The target is the NIF system FeS cluster assembly NifU N-terminal domain-containing protein from Candidatus Kaiserbacteria.

Target sequence: MHNDVRDMYREEILEHYRHPMNFGTLKKPSHTISAANPLCGDRITLQLRVEKGIVREVAFEASGCAISIAAASLFSEWMKGKKLAQVQKVGEKKTQELIKAPISVARIQCVLLPYSALKKASNSTSSELTRPRKLG

Starting minibinder sequence: QVPPSNISPYRRRKLIRQLERVREKVARQPDSPEMREFRRAVADSLDKLRNGDPSFQEFREFQLVVLDIGIALGDEEALFELMQ

A model of the two together, with the target as the first chain:
Amino acid sequence: MHNDVRDMYREEILEHYRHPMNFGTLKKPSHTISAANPLCGDRITLQLRVEKGIVREVAFEASGCAISIAAASLFSEWMKGKKLAQVQKVGEKKTQELIKAPISVARIQCVLLPYSALKKASNSTSSELTRPRKLG
Amino acid sequence: QVPPSNISPYRRRKLIRQLERVREKVARQPDSPEMREFRRAVADSLDKLRNGDPSFQEFREFQLVVLDIGIALGDEEALFELMQ
């Protein structure tokens, strides 16, 4: 009983690690973004198809710990159908909520790697519409 | 299938060590079809890591070998290392 809750969260993380949603590449991405955690060398490549500000398709490939893969799995699935601007605004907190486990300070960078990649996408989508006030 | 792997040398060396550790633990188990399969999977993974440049997908497959062995043997240390 003592470790039952911790074991249940670990099982969820390992399930997403074993069977990540959206692992792979897109045929016609609008964005391809890479990010890395320089301390441990974890890497992600995130691909999006964004149409009229809406995230329509998502794929990722990554090398990293089980928690980072699980975070990418959950976050990539959650952002489908959302406005890119909203994902960028709330995605940091949302990624942590999706993991449903305590995240140590040492592990937060692993969890947030997919979000770090997603944030770079806003810098590349400024060309067609009135630019939102989001960086300054 | 995918572009060449972008696996850091640190991650590559760490996985080699993890595979070497679980190889030792598998070798101490009673012989069985499952343990023979694990030995083959570990040997194949080590060969490709040492002598090749794995893709993201291949690297993940090698990590899953450690995961499968860790679960089968109840090896909490191996499972903890994958979460690092």
């Amino acid at each position: 009983m003592h470790n039952d809750v911790r074991d249940m969260y670990r099982e969820e993380i390992l399930e997403h690690y074993r069977h990540p949603m959206n692992f792979g590449t897109l045929k016609k991405p609008s964005h391809t973004i890479s990010a890395a955690n320089p301390l441990c060398g974890d890497r992600i490549t995130l691909q999006l198809r964004v149409e009229k500000g809406i995230v329509r398709e998502v794929a990722f490939e990554a090398s990293g710990c089980a928690i980072s893969i699980a975070a990418a799995s959950l976050f990539s699935e959650w952002m489908k159908g959302k406005k890119l601007a909203q994902v960028q605004k709330v995605g940091e907190k949302k990624t942590q909520e999706l993991i449903k486990a305590p995240i140590s300070v040492a592990r937060i960078q692993c969890v947030l790697l997919p979000y770090s990649a997603l944030k770079k996408a806003s810098n590349s989508t400024s060309s067609e519409l009135t630019r939102p006030r989001k960086l300054g | 299938q995918v572009p060449p792997s972008n696996i850091s040398p640190y991650r590559r060396r760490k996985l080699i060590r993890q595979l070497e550790r679980v190889r030792e633990k598998v070798a101490r188990q009673p012989d069985s079809p499952e343990m023979r399969e694990f030995r083959r999977a570990v040997a194949d993974s080590l060969d490709k890591l040492r002598n090749g440049d794995p893709s993201f997908q291949e690297f993940r497959e090698f990590q899953l070998v450690v995961l499968d062995i860790g679960i089968a043997l109840g090896d909490e240390e191996a499972l903890f290392e994958l979460m690092q």

All structures and outcomes described here are computed, not measured in the laboratory.

Round 1 makes the swap Leu64→Glu in the binder's third helix, where the leucine rests against the target's Tyr17. Relative to the starting design, predicted binding deteriorates. The glutamate only grazes target Tyr17 and Arg18, so it probably gives up a nonpolar contact without earning a salt bridge. The starting design remains the incumbent, the best design so far, on which each new variant is built.

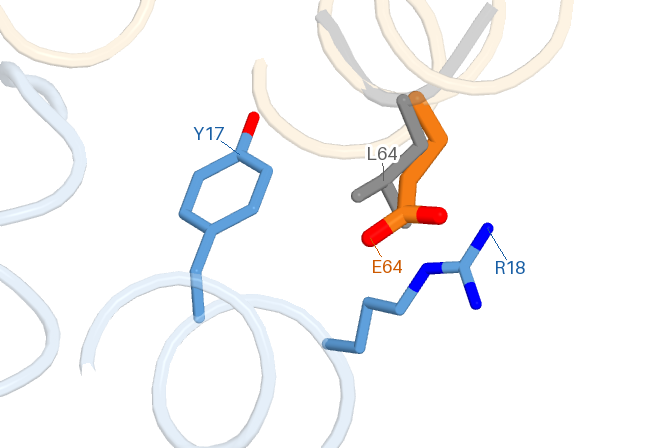
Leu64→Glu, with the old side chain in gray, the new one in orange and target Tyr17 and Arg18 in blue. The close-ups each come from a single predicted structure, whose polar contacts are dashed; only those that persist from model to model count as bonds in the text.

Round 2 combines Arg11→Gln + Ile71→Leu + Leu82→Phe. Arg11, in the first helix, forms a salt bridge with target Asp42; Ile71, in the third, grazes target Arg18; and Leu82, in the fourth, shares a backbone hydrogen bond with target Ala66. Engineered into the incumbent, these swaps are predicted to loosen binding. Gln11 trades the salt bridge for a hydrogen bond, Leu71 stays peripheral, and Phe82 meets target Leu14, Tyr17 and Ala66 without the backbone bond. Either lost interaction could matter, but no single swap can be blamed.

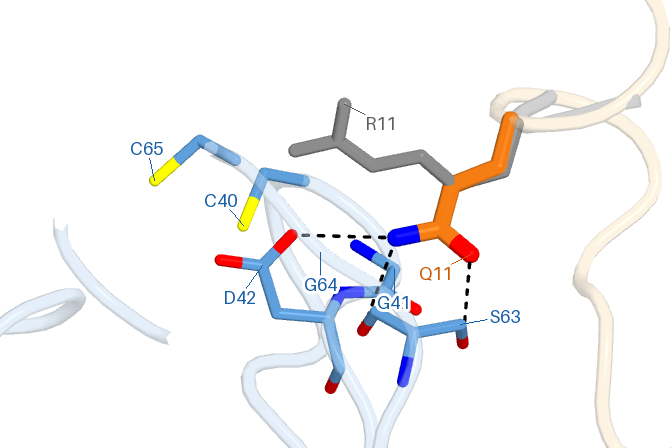
Arg11→Gln beside target Gly41, Asp42 and Gly64.

Round 3 tries Leu64→Phe, again replacing the leucine against target Tyr17. Compared with the incumbent, the computed outcome is a loss of binding. The phenylalanine reaches both Tyr17 and Arg18 of the target, but binder Gln57 loses touch with target Phe23. The larger ring may nudge the helix out of place.

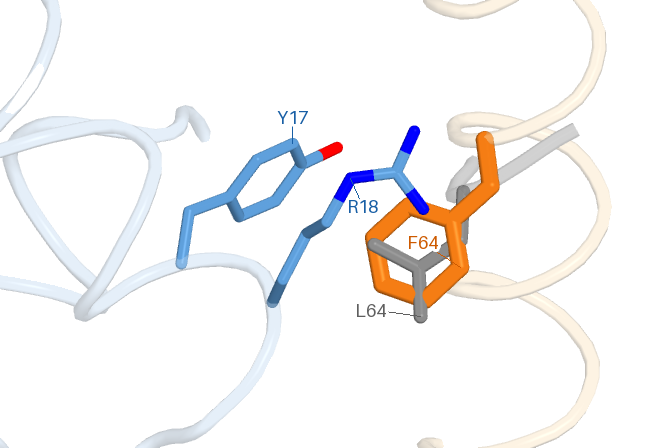
Leu64→Phe beside target Tyr17 and Arg18.

Round 4 brings Ser8→Ala + Arg11→Gln + Leu79→Val. Ser8, in a loop, lies against target Gly41, Arg11 pairs with target Asp42, and Leu79, in the fourth helix, skims target Arg10. The predicted verdict is neutral for binding, so the incumbent stays. Ala8 keeps its contact, Gln11 hydrogen-bonds to target Asp42 and the Cys40 backbone, and Val79 settles against target Arg10. The salt bridge seems replaceable in this combination, although gains and losses may be cancelling.

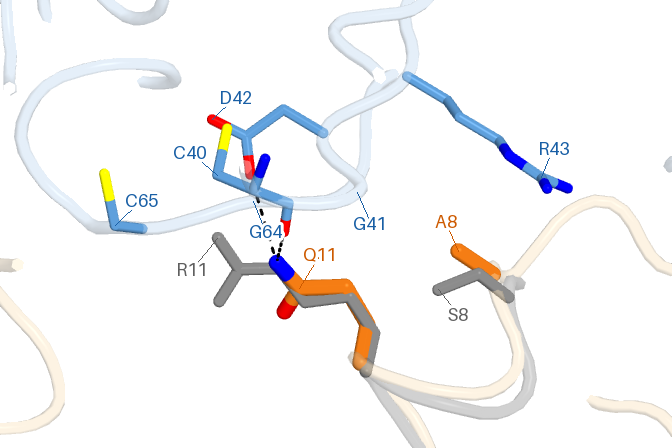
Arg11→Gln and Ser8→Ala near target Cys40, Gly41 and Asp42.

Round 5 tests Ile71→His in the third helix, where the isoleucine hardly reaches target Arg18. Modelled affinity is higher than the incumbent's. The histidine lies against target Glu11 and hydrogen-bonds to both it and target Arg18. Elsewhere, binder Asn6 gains a backbone hydrogen bond to target Ser63, and binder Leu79 meets target Arg10. A polar side chain likely suits these charged neighbours better than a hydrocarbon does. His71 is carried forward.

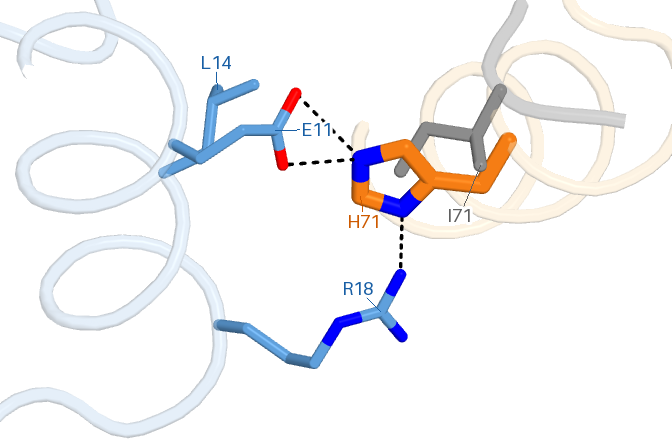
Ile71→His among target Glu11, Leu14 and Arg18.

Round 6 makes Arg60→His in the same helix. The arginine hydrogen-bonds to the backbone of target Tyr17 and Arg18 and touches target Pro20 and Phe23. The variant's predicted affinity increases. The histidine keeps the Tyr17 backbone bond and the Pro20 contact, and now rests against Tyr17 too. A compact ring may fit better than a long, flexible chain, and removing a positive charge near target Arg18 may also help. His60 joins the incumbent.

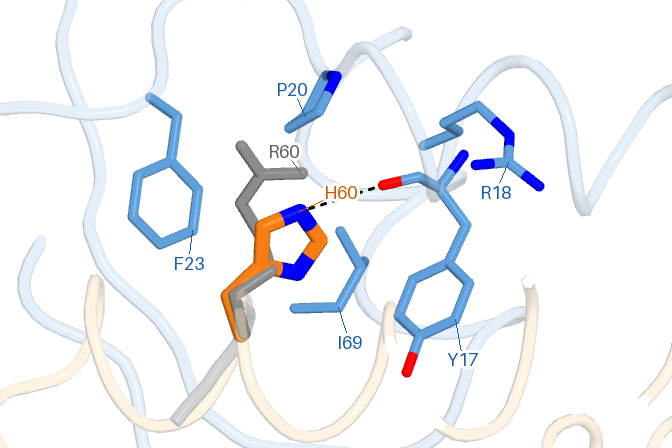
Arg60→His with target Tyr17, Arg18, Pro20 and Phe23.

Round 7 introduces Phe80→Leu in the fourth helix, where the phenylalanine has no lasting contact with the target. Relative to the incumbent, predicted binding is essentially unchanged. The leucine brushes target Arg10, while binder Leu79 loses its contact there. The position probably contributes little directly, and the swap is set aside.

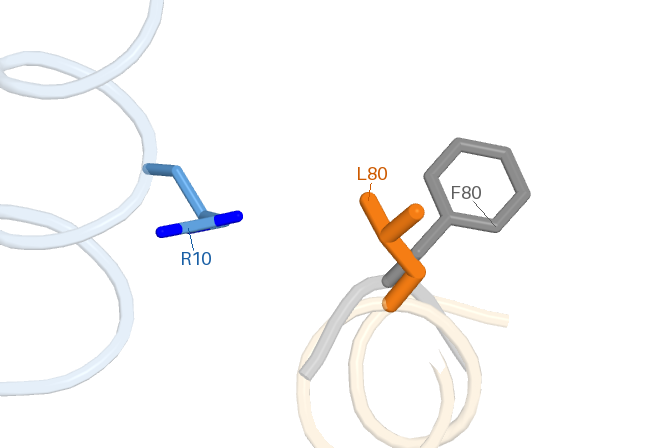
Phe80→Leu near target Arg10.

Round 8 tries Leu64→Ile; in the current incumbent, this leucine leans on target Arg18. The swap is expected to preserve binding. The isoleucine touches target Tyr17 as well as Arg18, and its similar size and nonpolar character likely make it an even exchange. The incumbent stands.

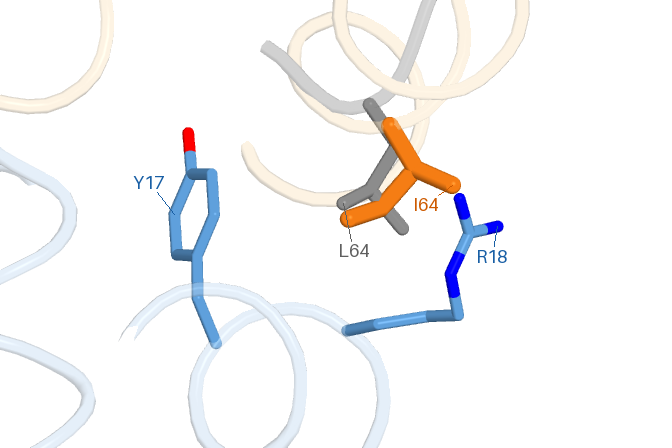
Leu64→Ile beside target Tyr17 and Arg18.

Round 9 tests Met83→Gln in the fourth helix, where the methionine nestles among target Arg10, Ile13, Leu14 and Ile67. Against the incumbent, the modelled outcome is a loss of binding. The glutamine retains Arg10 and Ile67 but lets go of Ile13 and Leu14, and a new contact between binder Phe80 and target Arg6 does not compensate. A polar amide is probably a poor match for this largely hydrophobic patch.

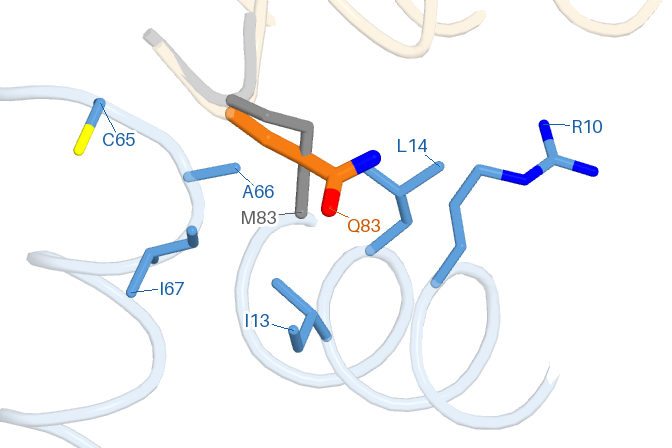
Met83→Gln among target Arg10, Ile13, Leu14 and Ile67.

Round 10 makes Gln1→Lys at the binder's N-terminus, which has no stable contact with the target. The computed verdict is neutral for binding. The lysine finds no partner either, presumably because it lies outside the interface, and it is not kept.

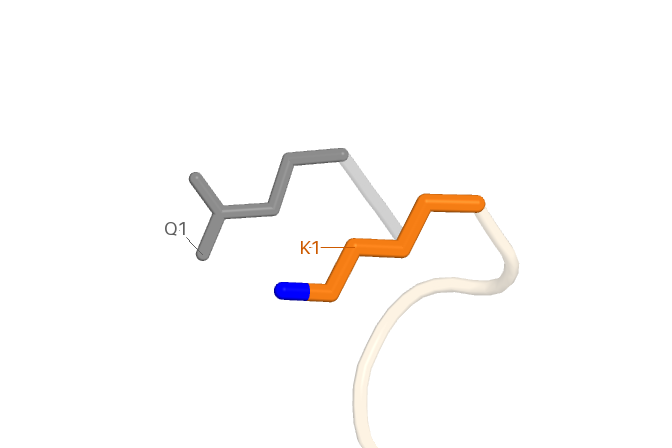
Gln1→Lys, with the old binder laid onto the new pose and no target residue near enough to draw.

Round 11 tries His71→Asp, replacing the histidine that hydrogen-bonds to target Glu11 and Arg18. Predicted affinity is similar to the incumbent's. The aspartate forms a salt bridge with Arg18, which may offset losing the Glu11 bond and binder Leu79's contact with target Arg10. More than one polar residue seems to serve here, and His71 stays.

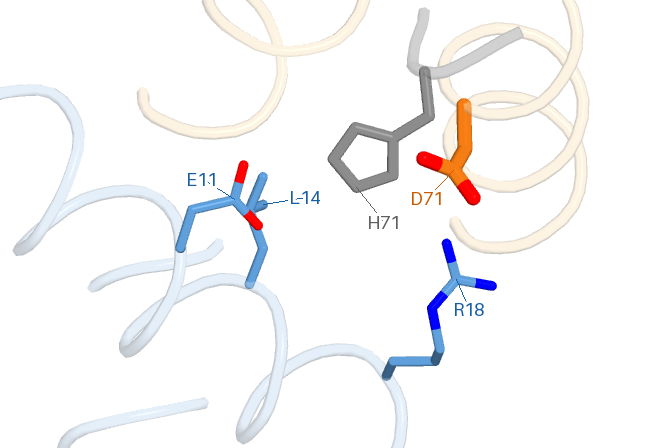
His71→Asp among target Glu11, Leu14 and Arg18.

Round 12 applies Leu64→Phe to the present incumbent, whose leucine sits against target Arg18. The variant's computed affinity decreases sharply. The ring still touches Arg18, but binder His60 loses its hydrogen bond to the target's Tyr17 backbone while meeting target Ile69, and binder His71 loses its bond to target Arg18. As in round 3, bulk at this position appears to disturb contacts elsewhere along the helix.

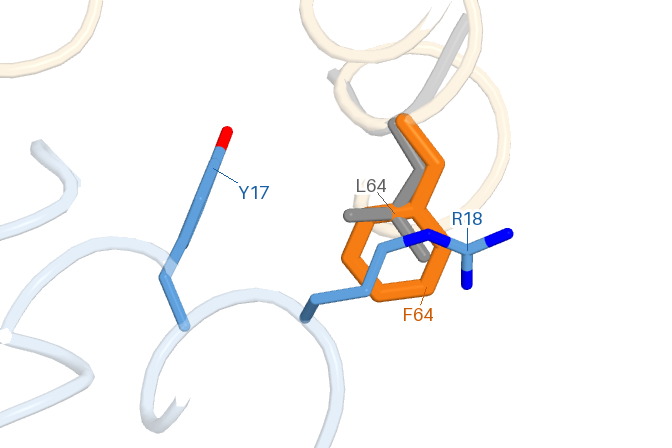
Leu64→Phe with target Tyr17 and Arg18.

Round 13 introduces Ser8→Gln, where the loop serine lies against target Gly41 and now hydrogen-bonds to its backbone. Relative to the incumbent, modelled binding deteriorates. The glutamine touches target Gly41 and Arg43, but the hydrogen bond is gone. A short side chain probably fits best this close to the target's backbone, which agrees with alanine being tolerated in round 4.

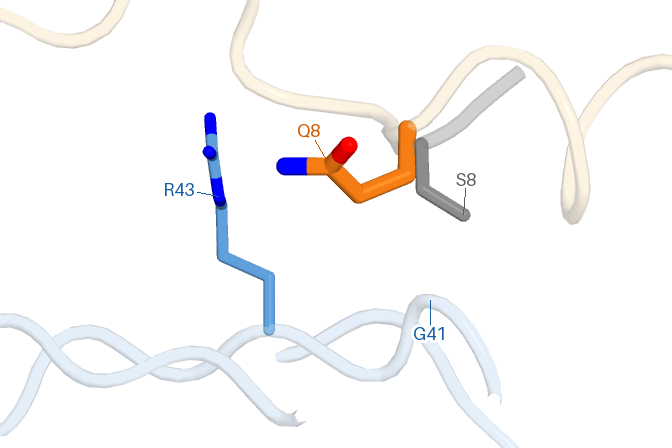
Ser8→Gln beside target Gly41 and Arg43.

Round 14 combines His60→Ile + Leu64→Ile + Phe80→Leu. His60 touches target Tyr17 and Pro20 and bonds to the Tyr17 backbone, Leu64 leans on target Arg18, and Phe80 has no regular partner. Engineered into the incumbent, the swaps are predicted to tighten binding. Ile60 lies against target Tyr17 and Phe23, Ile64 also meets Tyr17, and Leu80 skims target Arg10. Binder Leu82 gains contact with target Leu14 and a hydrogen bond from its own backbone to target Tyr17.

Closer nonpolar packing around that tyrosine is a plausible explanation. The swaps at 64 and 80 are each neutral alone, but Ile60 is not tested separately, so the credit belongs to the combination. All three are carried forward.

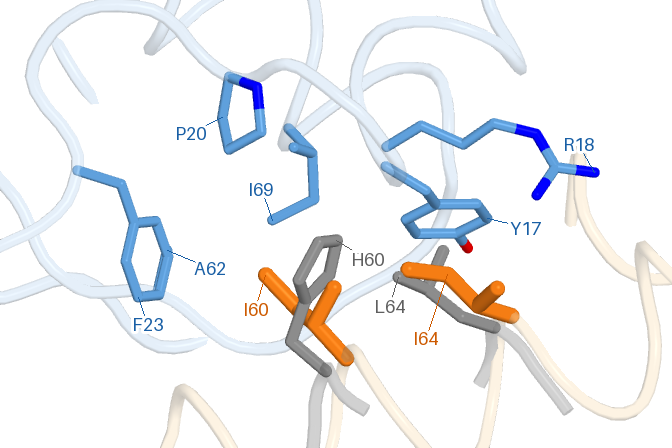
His60→Ile and Leu64→Ile with target Tyr17, Arg18, Pro20 and Phe23.

Round 15 brings Ser8→Gln + Glu76→His + Met83→Gln. Ser8 bonds to the backbone of target Gly41, Glu76 in the fourth helix pairs with target Arg10 while sitting near the like-charged target Asp7, and Met83 covers the patch around target Ile13. The predicted verdict is strongly destabilizing for binding. The binder cannot be placed reliably, so no new contacts can be read. Both glutamine swaps are unfavorable alone and may compound each other, while the role of His76 is unknown.

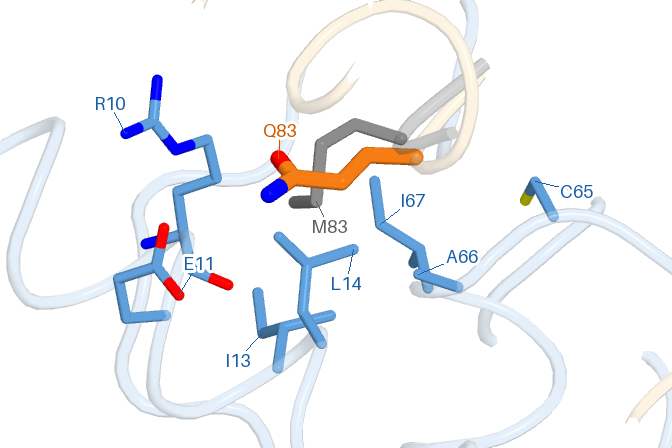
Met83→Gln, with the variant laid onto the earlier design's pose, near target Arg10, Ile13, Leu14 and Ile67.

Round 16 tests Ser8→His + Phe59→Trp + Leu82→Lys. Ser8 bonds to target Gly41, Phe59 in the third helix rests on target Ser63, and Leu82 touches target Leu14 and Tyr17 while its backbone bonds to target Tyr17 and Ala66. Modelled affinity is far lower than the incumbent's, and no trustworthy arrangement of the complex emerges. Crowding at 8 or 59 and a charge in the nonpolar setting of 82 are possible causes that this round cannot separate.

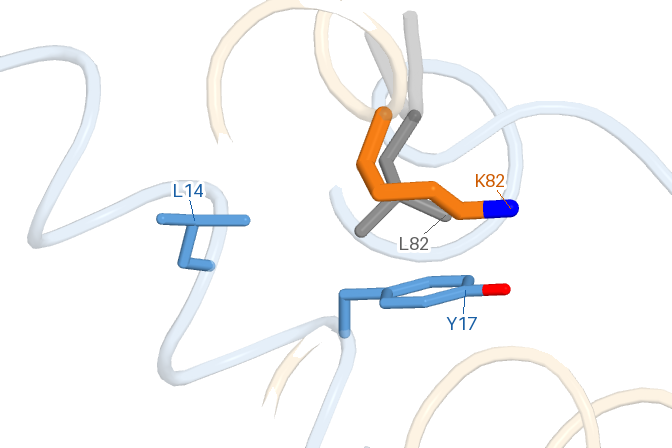
Leu82→Lys with target Leu14 and Tyr17.

Round 17 makes Leu80→Pro in the fourth helix, where the leucine only brushes target Arg10. The variant's predicted affinity decreases steeply, and its position on the target becomes uncertain. Since phenylalanine and leucine both serve here with little contact, the likely cause is structural. Proline lacks the backbone amide hydrogen that a helix relies on, and may distort the segment carrying binder Leu82 and Met83.

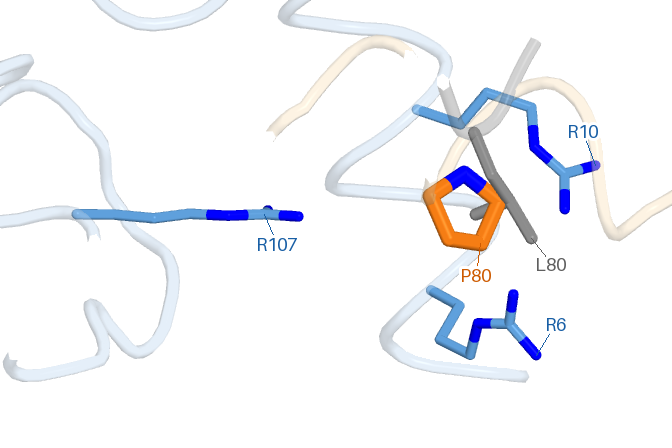
Leu80→Pro near target Arg6, Arg10 and Arg107.

Round 18 tries His71→Ile, restoring the starting residue where the histidine now touches and hydrogen-bonds to target Glu11. Relative to the incumbent, computed binding deteriorates greatly. The isoleucine scarcely reaches target Arg18, binder Ile60 loses target Tyr17, and binder Leu79 and Leu82 lose target Leu14. A polar link at 71 may help seat both the third and fourth helices.

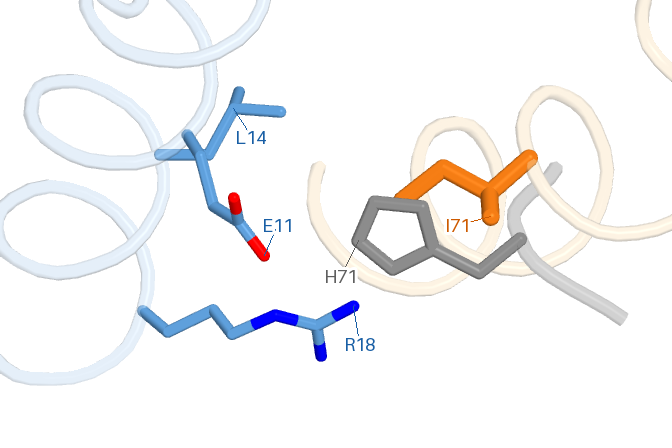
His71→Ile among target Glu11, Leu14 and Arg18.

The best design overall is the incumbent from round 14, which differs from the start by Arg60→Ile + Leu64→Ile + Ile71→His + Phe80→Leu. It is predicted to bind far better than the starting design, and its interface is modelled with confidence.

Final minibinder sequence: QVPPSNISPYRRRKLIRQLERVREKVARQPDSPEMREFRRAVADSLDKLRNGDPSFQEFIEFQIVVLDIGHALGDEEALLELMQ

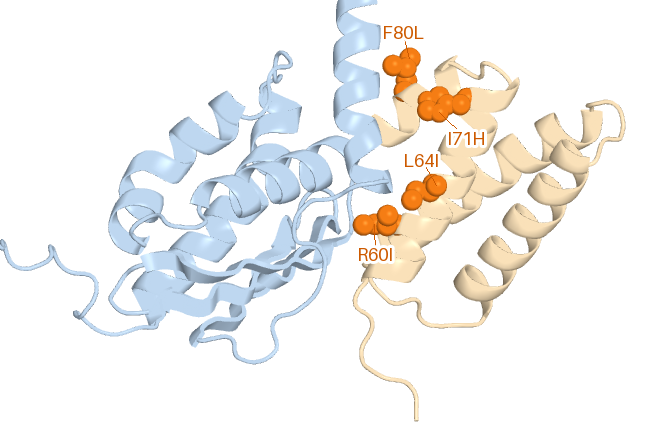
The whole final complex, with the target in pale blue, the binder in pale orange and the side chains that differ from the start as orange spheres.

The predictions favor a binder that covers the target's Leu14, Tyr17 and Phe23 with nonpolar side chains. Isoleucines at binder positions 60 and 64 and leucines at 67, 79 and 82 provide that cover, and binder Met83 extends it to target Ile13 and Ile67. Binder Phe56 spreads from target Phe23 to the strand around Ala62, and binder Gln63 hydrogen-bonds to target Tyr17 and Gly64, although no swap tests either of these or Leu67.

Around that core, the predictions favor polar partners. Position 71 does best with a side chain that can bond to target Glu11 or Arg18, such as histidine or aspartate, and position 8 with a small residue against target Gly41. Binder Arg11, Asp68 and Glu76 form salt bridges with target Asp42, Arg18 and Arg10, respectively, though their individual worth is not isolated. The changes to avoid, as modelled, are an aromatic ring or a negative charge at 64, a return to isoleucine at 71, glutamine at 8 or 83, and proline at 80, where even a residue with little contact can matter to the helix that holds its neighbours against the target.